Target, a flavin reductase-like domain-containing protein from the Terrabacteria group: MDGRMFRNIAGRFATGVTVVTTINKQGRPVGMTANSFTSLSLDPPLVLFCIGKSASLFSDFMEASAFAVNILAAEQEALSRHFAAKEIDRFAGVSYLTAKTGSPILQDVLGYFDCQVEARYEGGDHIIMIGRVVDGQERDGAPLVFYGGKYGRLAG

Starting minibinder, 69 residues: SQRAREEREHYEDEMKAFAEILAKENGGKPTPKDQAALDAFEEIEDEDELYDHYEKFMEENVDFPGLGQ

The site is rich in basic residues. Binder helix 1 lies against target Arg81, Ile88 and Lys150, helix 3 meets target Arg4, Arg7 and Lys86, and the C-terminal loop reaches target Ser56, Ala84, Arg90 and Phe146. All structures are modeled, and every binding effect is a prediction drawn from them. Each design makes swaps in the template, the best binder so far.

## Design 1: Asn61

Lysine in place of Asn61 is predicted to be equivalent to the template. Both residues hydrogen-bond to target Lys86 backbone to backbone, which probably makes the side chain secondary. Asn61 stays.

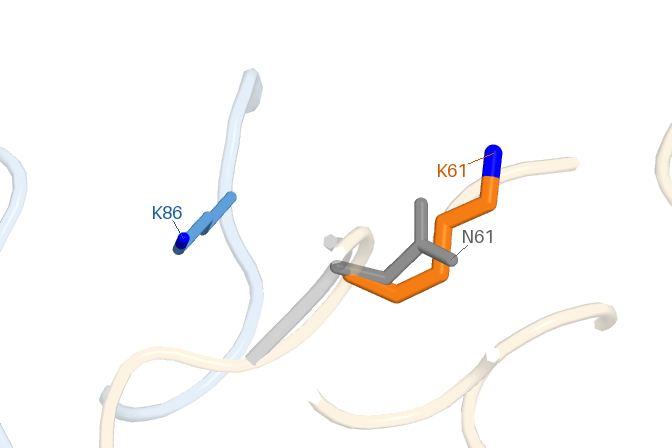
Lysine (orange) in place of Asn61 (gray), beside target Lys86 (blue). These views use one predicted model apiece and draw its polar contacts as dashes; the text goes by what most predictions agree on, which may be fewer bonds.

## Design 2: Phe64

Asparagine in place of Phe64 is computed to be inconsequential. The ring's contact with target Phe146 gives way to a faint one with Thr33, suggesting that the ring is dispensable here. The template is unchanged.

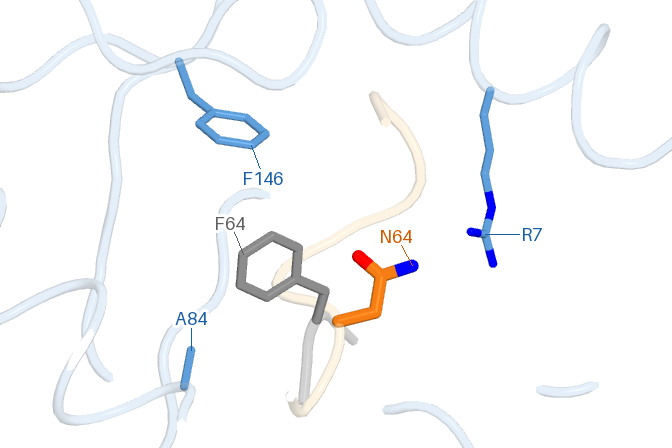
Asparagine in place of Phe64, with target Arg7, Ala84 and Phe146.

## Design 3: Phe18 and Ile21

Glutamine in place of Phe18, with leucine in place of Ile21, is a predicted setback. Leucine still meets target Arg81, but glutamine only grazes Ala85, where the ring covers Arg81, Ala84 and Ala85. Lost nonpolar contact is the likely cause, though neither swap is isolated. Both are dropped.

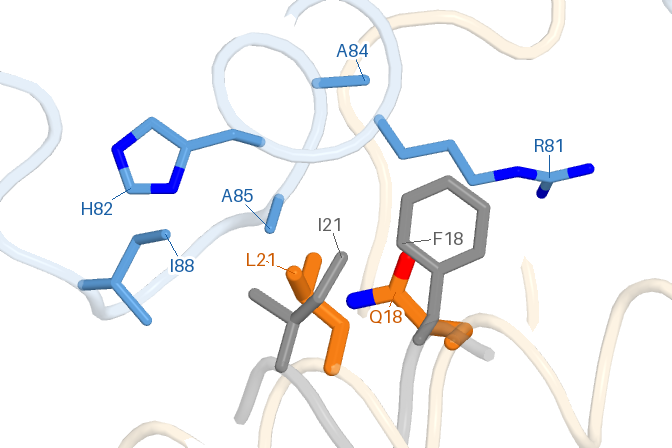
Glutamine and leucine in place of Phe18 and Ile21, with target Arg81, Ala85 and Ile88.

## Design 4: Leu67

The sequence with proline in place of Leu67 is expected to bind with unchanged tightness. Leucine only brushes target Phe146, and proline only brushes Arg7 and His126, so little seems at stake. Leu67 stays.

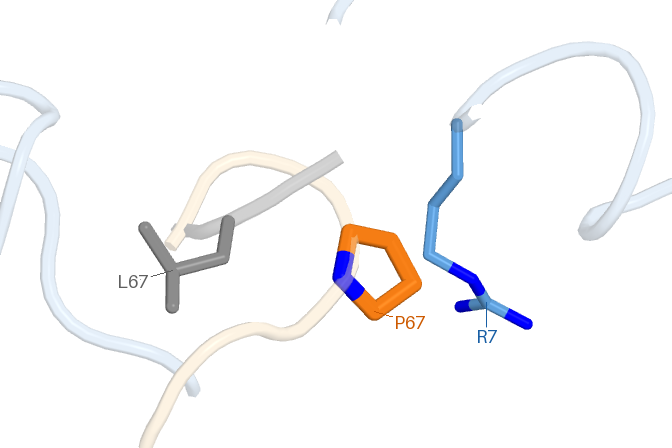
Proline in place of Leu67 near target Arg7, with the old binder overlaid on the new pose.

## Design 5: Leu22

Calculations indicate that arginine in place of Leu22 favors complex formation. Leucine skims target Ala85, Lys86 and Ile88, whereas arginine rests against Ile88, plausibly through its long aliphatic stem. Binder Ile21 also gains contact with Ile88, and binder Glu25 hydrogen-bonds to the target Asp89 backbone. This design becomes the template.

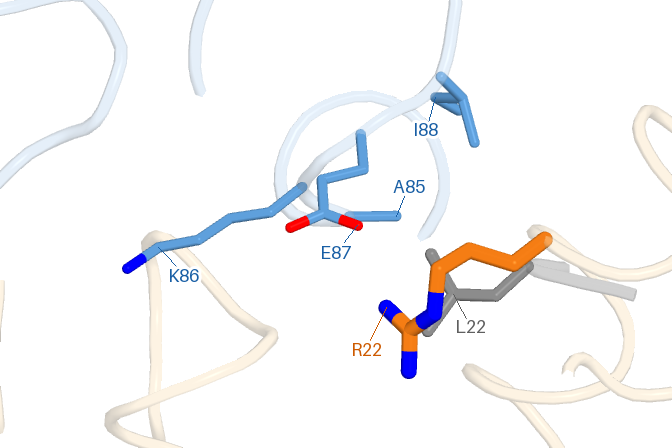
Arginine in place of Leu22, with target Ala85 through Ile88.

## Design 6: Asp63 and Phe64

With glutamine in place of Asp63 and serine in place of Phe64, the design is predicted to be the weaker binder. Glutamine keeps hydrogen bonds to the backbones of target Ser56 and Ala84, but loses the Ser56 side-chain bond and the Arg90 salt bridge. Serine gives up nearly all the ring's contact with target Thr33 through Asn35, Phe146 and Tyr151. Either loss may matter, and neither swap is kept.

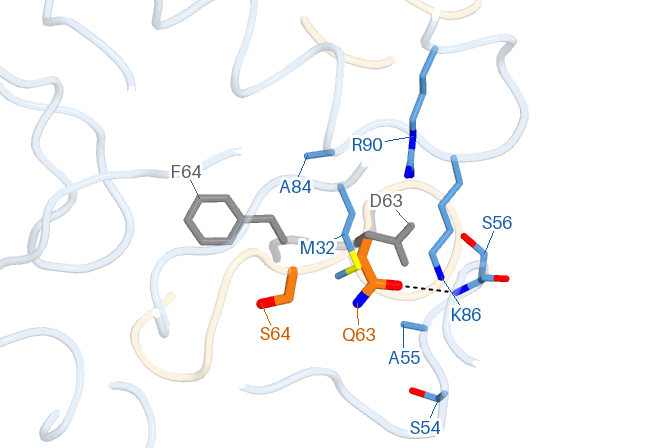
Glutamine and serine in place of Asp63 and Phe64, with target Ser56, Ala84 and Arg90.

## Design 7: Pro65

Leucine in place of Pro65 is a wash in the models. Proline has no stable contact, while leucine reaches target Met32, Ala34, Phe49 and Ile51 and forms backbone hydrogen bonds with Thr33, Asn35 and Ser36. These added contacts leave the flat outcome unexplained. The template is unchanged.

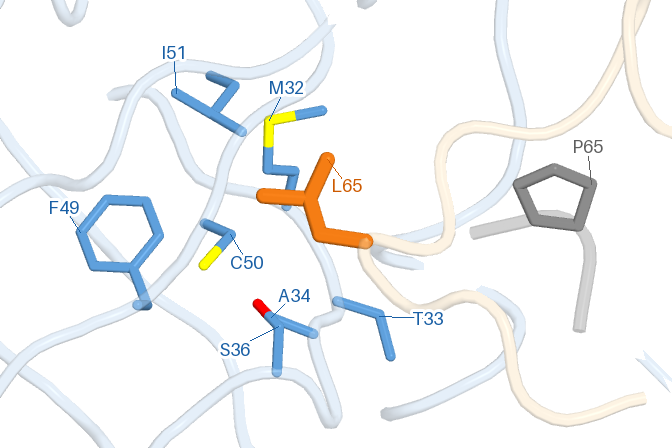
Leucine in place of Pro65 near target Met32, Phe49 and Ile51, with the old binder overlaid on the new pose.

## Design 8: Phe18 and Phe64

Isoleucine in place of Phe18, with leucine in place of Phe64, is computed to be detrimental. Isoleucine hardly reaches target Arg81 and Ala85, leucine retains only Thr33 and Phe146, and binder Ile21 loses target Ile88. Hydrophobicity alone apparently cannot replace both rings. The pair is dropped.

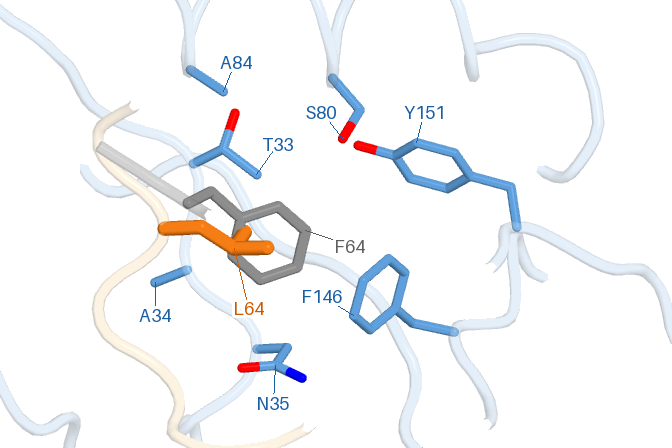
Leucine in place of Phe64, with target Thr33, Phe146 and Tyr151.

## Design 9: His10 and Asp63

Tyrosine in place of His10, with asparagine in place of Asp63, is a large predicted setback. Tyrosine keeps contact with target Lys150 and bonds to the Gly149 backbone. Asparagine, similar to aspartate in shape but neutral, loses the salt bridge to target Arg90 and the bond to the Ser56 backbone. The missing charge is the likelier cause, and both swaps are discarded.

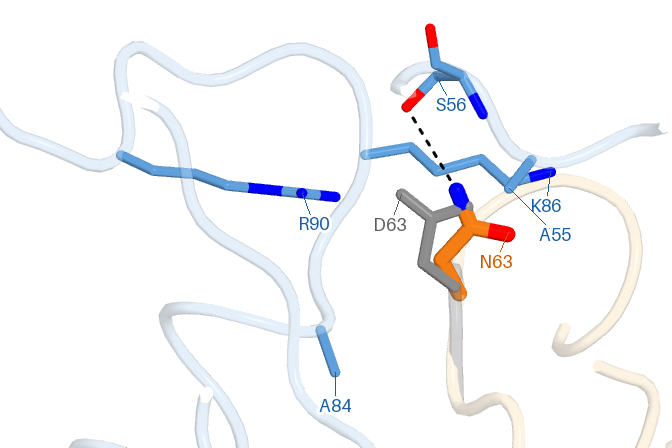
Asparagine in place of Asp63, with target Ser56 and Arg90.

## Design 10: Asp63

The sequence with methionine in place of Asp63 is expected to bind far more loosely. Methionine lies against target Met32, Leu57, Lys86 and Arg90 and keeps the backbone bond to Ala84, but the salt bridge and Ser56 hydrogen bonds vanish. This single swap suggests that nonpolar contact cannot replace that polar network. Asp63 stays.

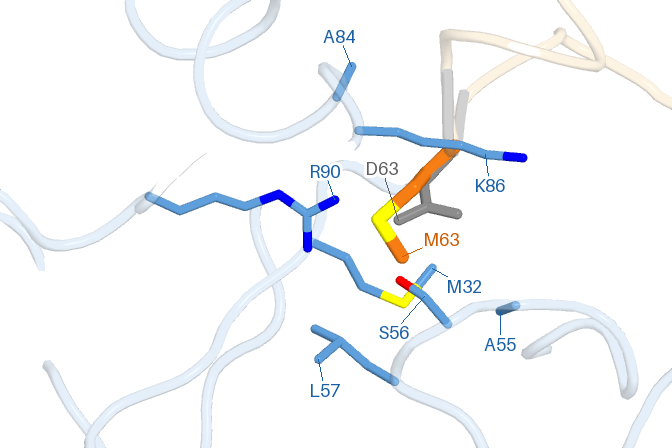
Methionine in place of Asp63, with target Met32, Ser56, Leu57 and Arg90.

## Design 11: Phe18 and Val62

Calculations indicate that glutamine in place of Phe18, with proline in place of Val62, strongly disfavors complex formation. Glutamine retains only target Ala85, and proline loses valine's contact with Ala84. The backbone bonds from binder Asn61 and Asp63 to target Lys86 and Ala84 also break, perhaps because proline constrains the loop. Neither swap is kept.

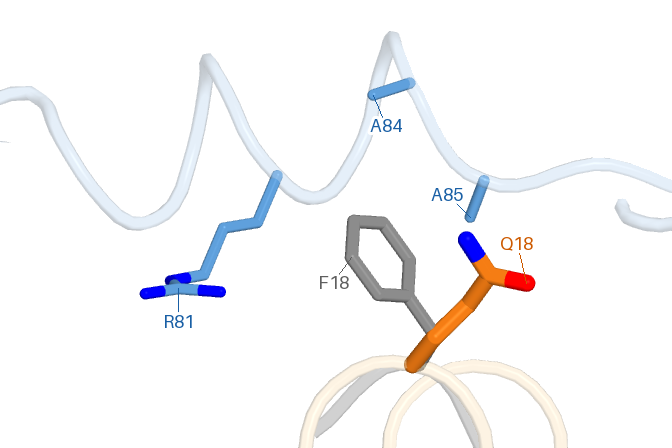
Glutamine in place of Phe18, with target Arg81, Ala84 and Ala85.

## Design 12: Glu55 and Leu67

With leucine in place of Glu55 and threonine in place of Leu67, the design is predicted to be an equally good binder. Position 55 trades its salt bridge with target Arg7 for simple contact, and position 67 touches Arg7 either way. The bridge appears expendable, and the template stands.

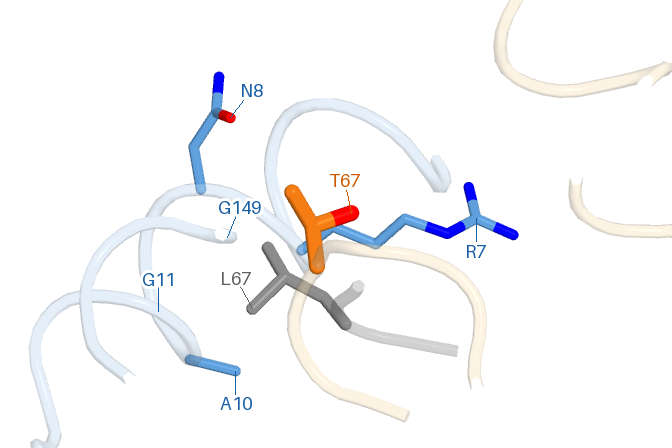
Threonine in place of Leu67, with target Arg7, Ala10 and Gly11.

## Design 13: Glu55 and Val62

Valine in place of Glu55, with tyrosine in place of Val62, gives weaker predicted binding than the template. The salt bridge to target Arg7 is lost. Tyrosine covers target Ala84 and Ala85 while binder Phe18 loses both, suggesting that the rings compete for one surface. A new bridge from binder Arg22 to target Glu87 apparently does not compensate. The pair is dropped.

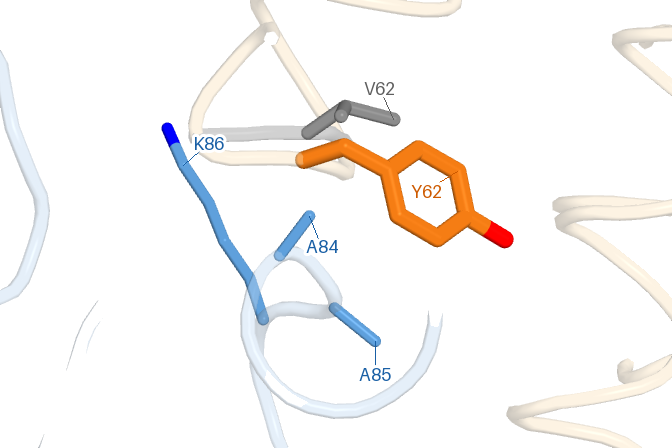
Tyrosine in place of Val62, with target Ala84, Ala85 and Lys86.

## Design 14: Glu25 and Phe64

Glutamine in place of Glu25, with arginine in place of Phe64, is computed to be beneficial. Glutamine keeps the bond to the target Asp89 backbone and adds contact with that residue, possibly because charge repulsion is relieved. Arginine leaves the ring's patch around target Phe146 and lies along Arg7 despite their like charges. Binder Pro65 now meets target Asn35, and binder Gly66 bonds to Arg7. The credit cannot be divided, and both swaps enter the template.

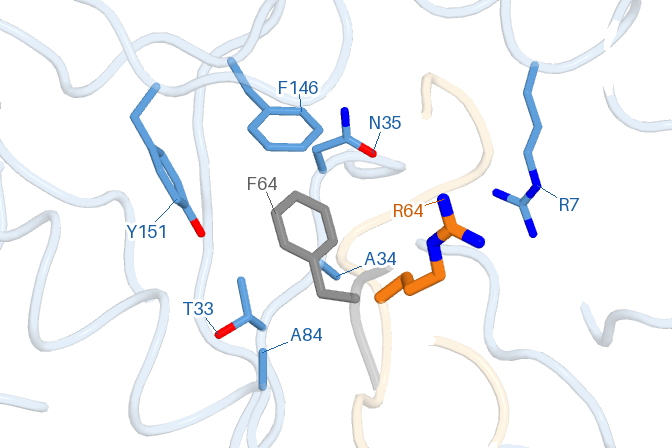
Arginine in place of Phe64, with target Arg7, Asn35 and Phe146.

## Design 15: Glu14 and Phe18

Proline in place of Glu14, with leucine in place of Phe18, is an expected setback. Proline removes the salt bridge to target Arg81 and may distort helix 1, while leucine keeps only target Ala85. Both reduce contact with Arg81, so either could be responsible. Neither is kept.

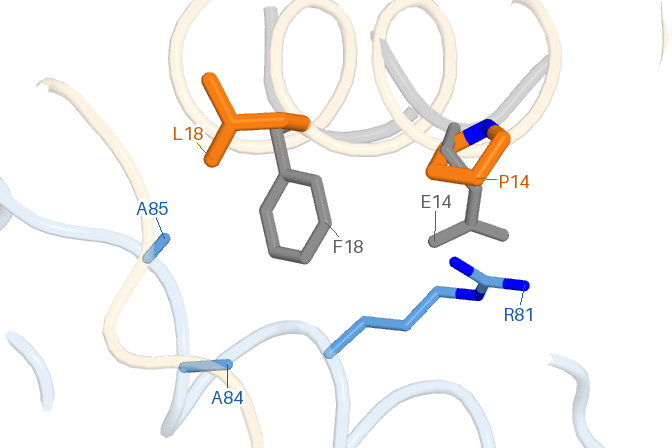
Proline and leucine in place of Glu14 and Phe18, with target Arg81, Ala84 and Ala85.

## Design 16: Glu60 and Asp63

The sequence with aspartate in place of Glu60 and asparagine in place of Asp63 is predicted to bind much more loosely. Either acid at position 60 only grazes target Lys86. Asparagine again loses the links to target Arg90 and the Ser56 backbone, which probably explains the decline. The template stands.

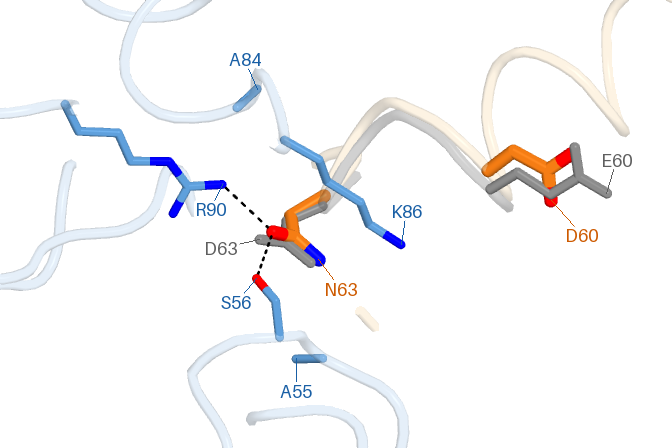
Aspartate and asparagine in place of Glu60 and Asp63, with target Ser56, Lys86 and Arg90.

## Design 17: Asp48

Calculations indicate that arginine in place of Asp48 is neutral toward complex formation. A salt bridge with target Arg4 becomes a like-charge pairing, while binder Arg3 is no longer close to target Arg12. These changes may offset each other, or the bridge may contribute little. Asp48 stays.

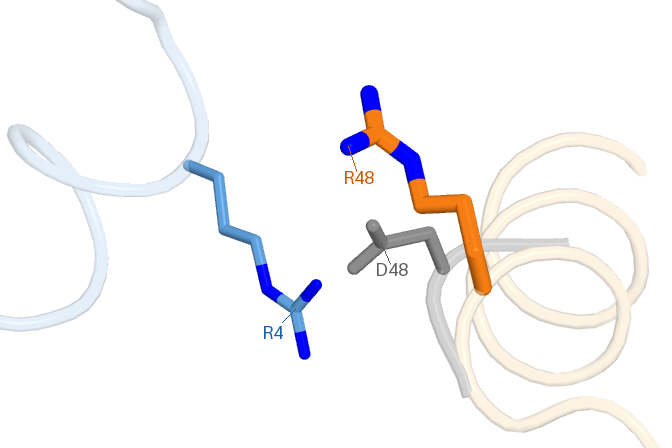
Arginine in place of Asp48, beside target Arg4.

## Design 18: His10 and Arg64

With glutamine in place of His10 and phenylalanine in place of Arg64, the design is modeled as the weaker binder. Glutamine still touches target Lys150 but loses the bond to the Gly149 backbone. Position 64 leaves target Arg7 for the Phe146 patch, and binder Pro65 loses its hold on target Thr33 and Asn35, perhaps crowded out by the ring. Either swap may contribute, and both are dropped.

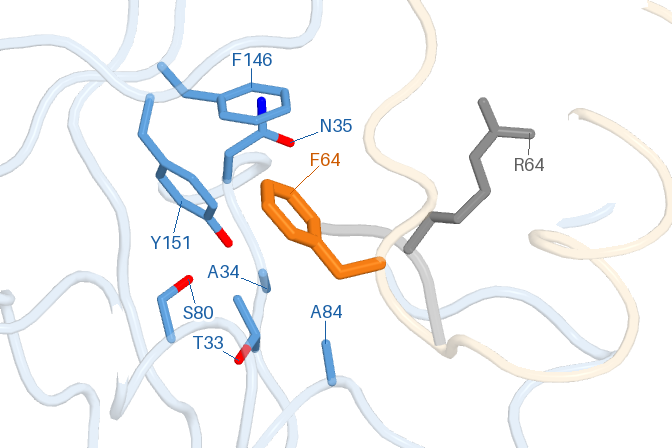
Phenylalanine in place of Arg64, with target Thr33, Asn35, Phe146 and Tyr151.

## Design 19: Glu55 and Pro65

Aspartate in place of Glu55, with leucine in place of Pro65, gives stronger predicted binding than the template. The shorter acid loses the salt bridge to target Arg7. Leucine keeps proline's contacts with target Thr33 through Asn35 and Phe146, including the Asn35 backbone bond, and adds Tyr151. The same leucine is neutral in design 7, so it may help only once Phe64 has vacated this patch, although a contribution from Asp55 cannot be excluded. Both swaps are kept.

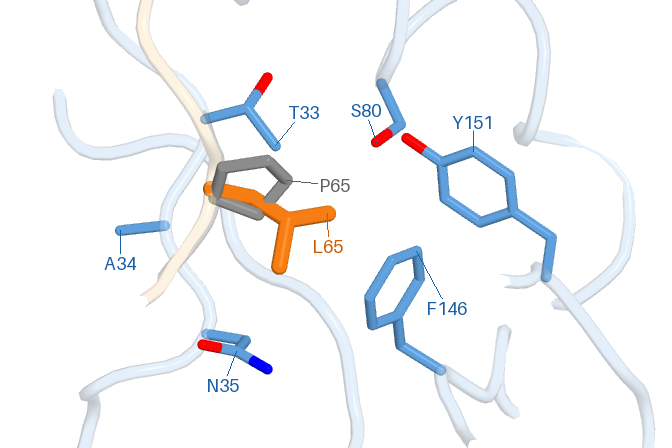
Leucine in place of Pro65, with target Thr33, Asn35, Phe146 and Tyr151.

## What the target favors

The best design overall is design 19: SQRAREEREHYEDEMKAFAEIRAKQNGGKPTPKDQAALDAFEEIEDEDELYDHYDKFMEENVDRLGLGQ

It carries Arg22, Gln25, Asp55, Arg64 and Leu65, and is predicted to bind far better than the starting minibinder.

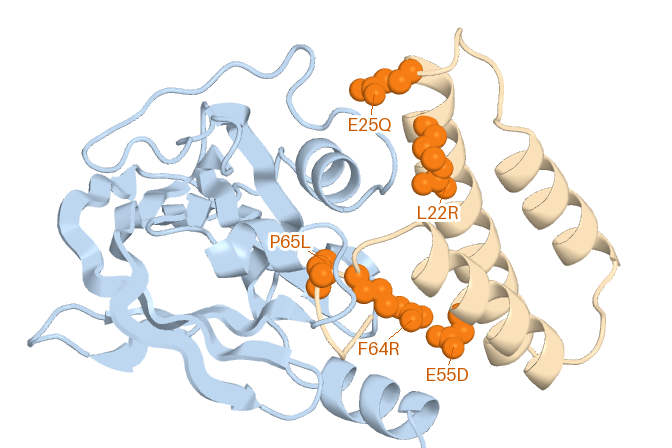
The final complex, with the target pale blue, the binder pale orange and side chains that differ from the start as orange spheres.

The predictions most clearly favor aspartate at binder position 63, where a short, charged side chain links target Ser56 and Arg90. Every design replacing it fares worse. On helix 1 they favor phenylalanine at 18, covering target Arg81, Ala84 and Ala85, and retaining His10 and Glu14, although this evidence comes from paired swaps. Arginine at 22, against target Ile88, is the only gain traced to a single swap.

Neutral glutamine at 25 near target Asp89 is favored together with arginine at 64. In that setting, and alongside Asp55, the models favor nonpolar leucine at 65 against target Phe146 and Tyr151.

The predictions argue against removing the charge at 63 and, less directly, against smaller side chains at 18, proline at 14, and proline or a bulky ring in place of Val62. Salt bridges to target Arg4 and Arg7 appear optional, and extra contacts alone do not ensure better predicted binding.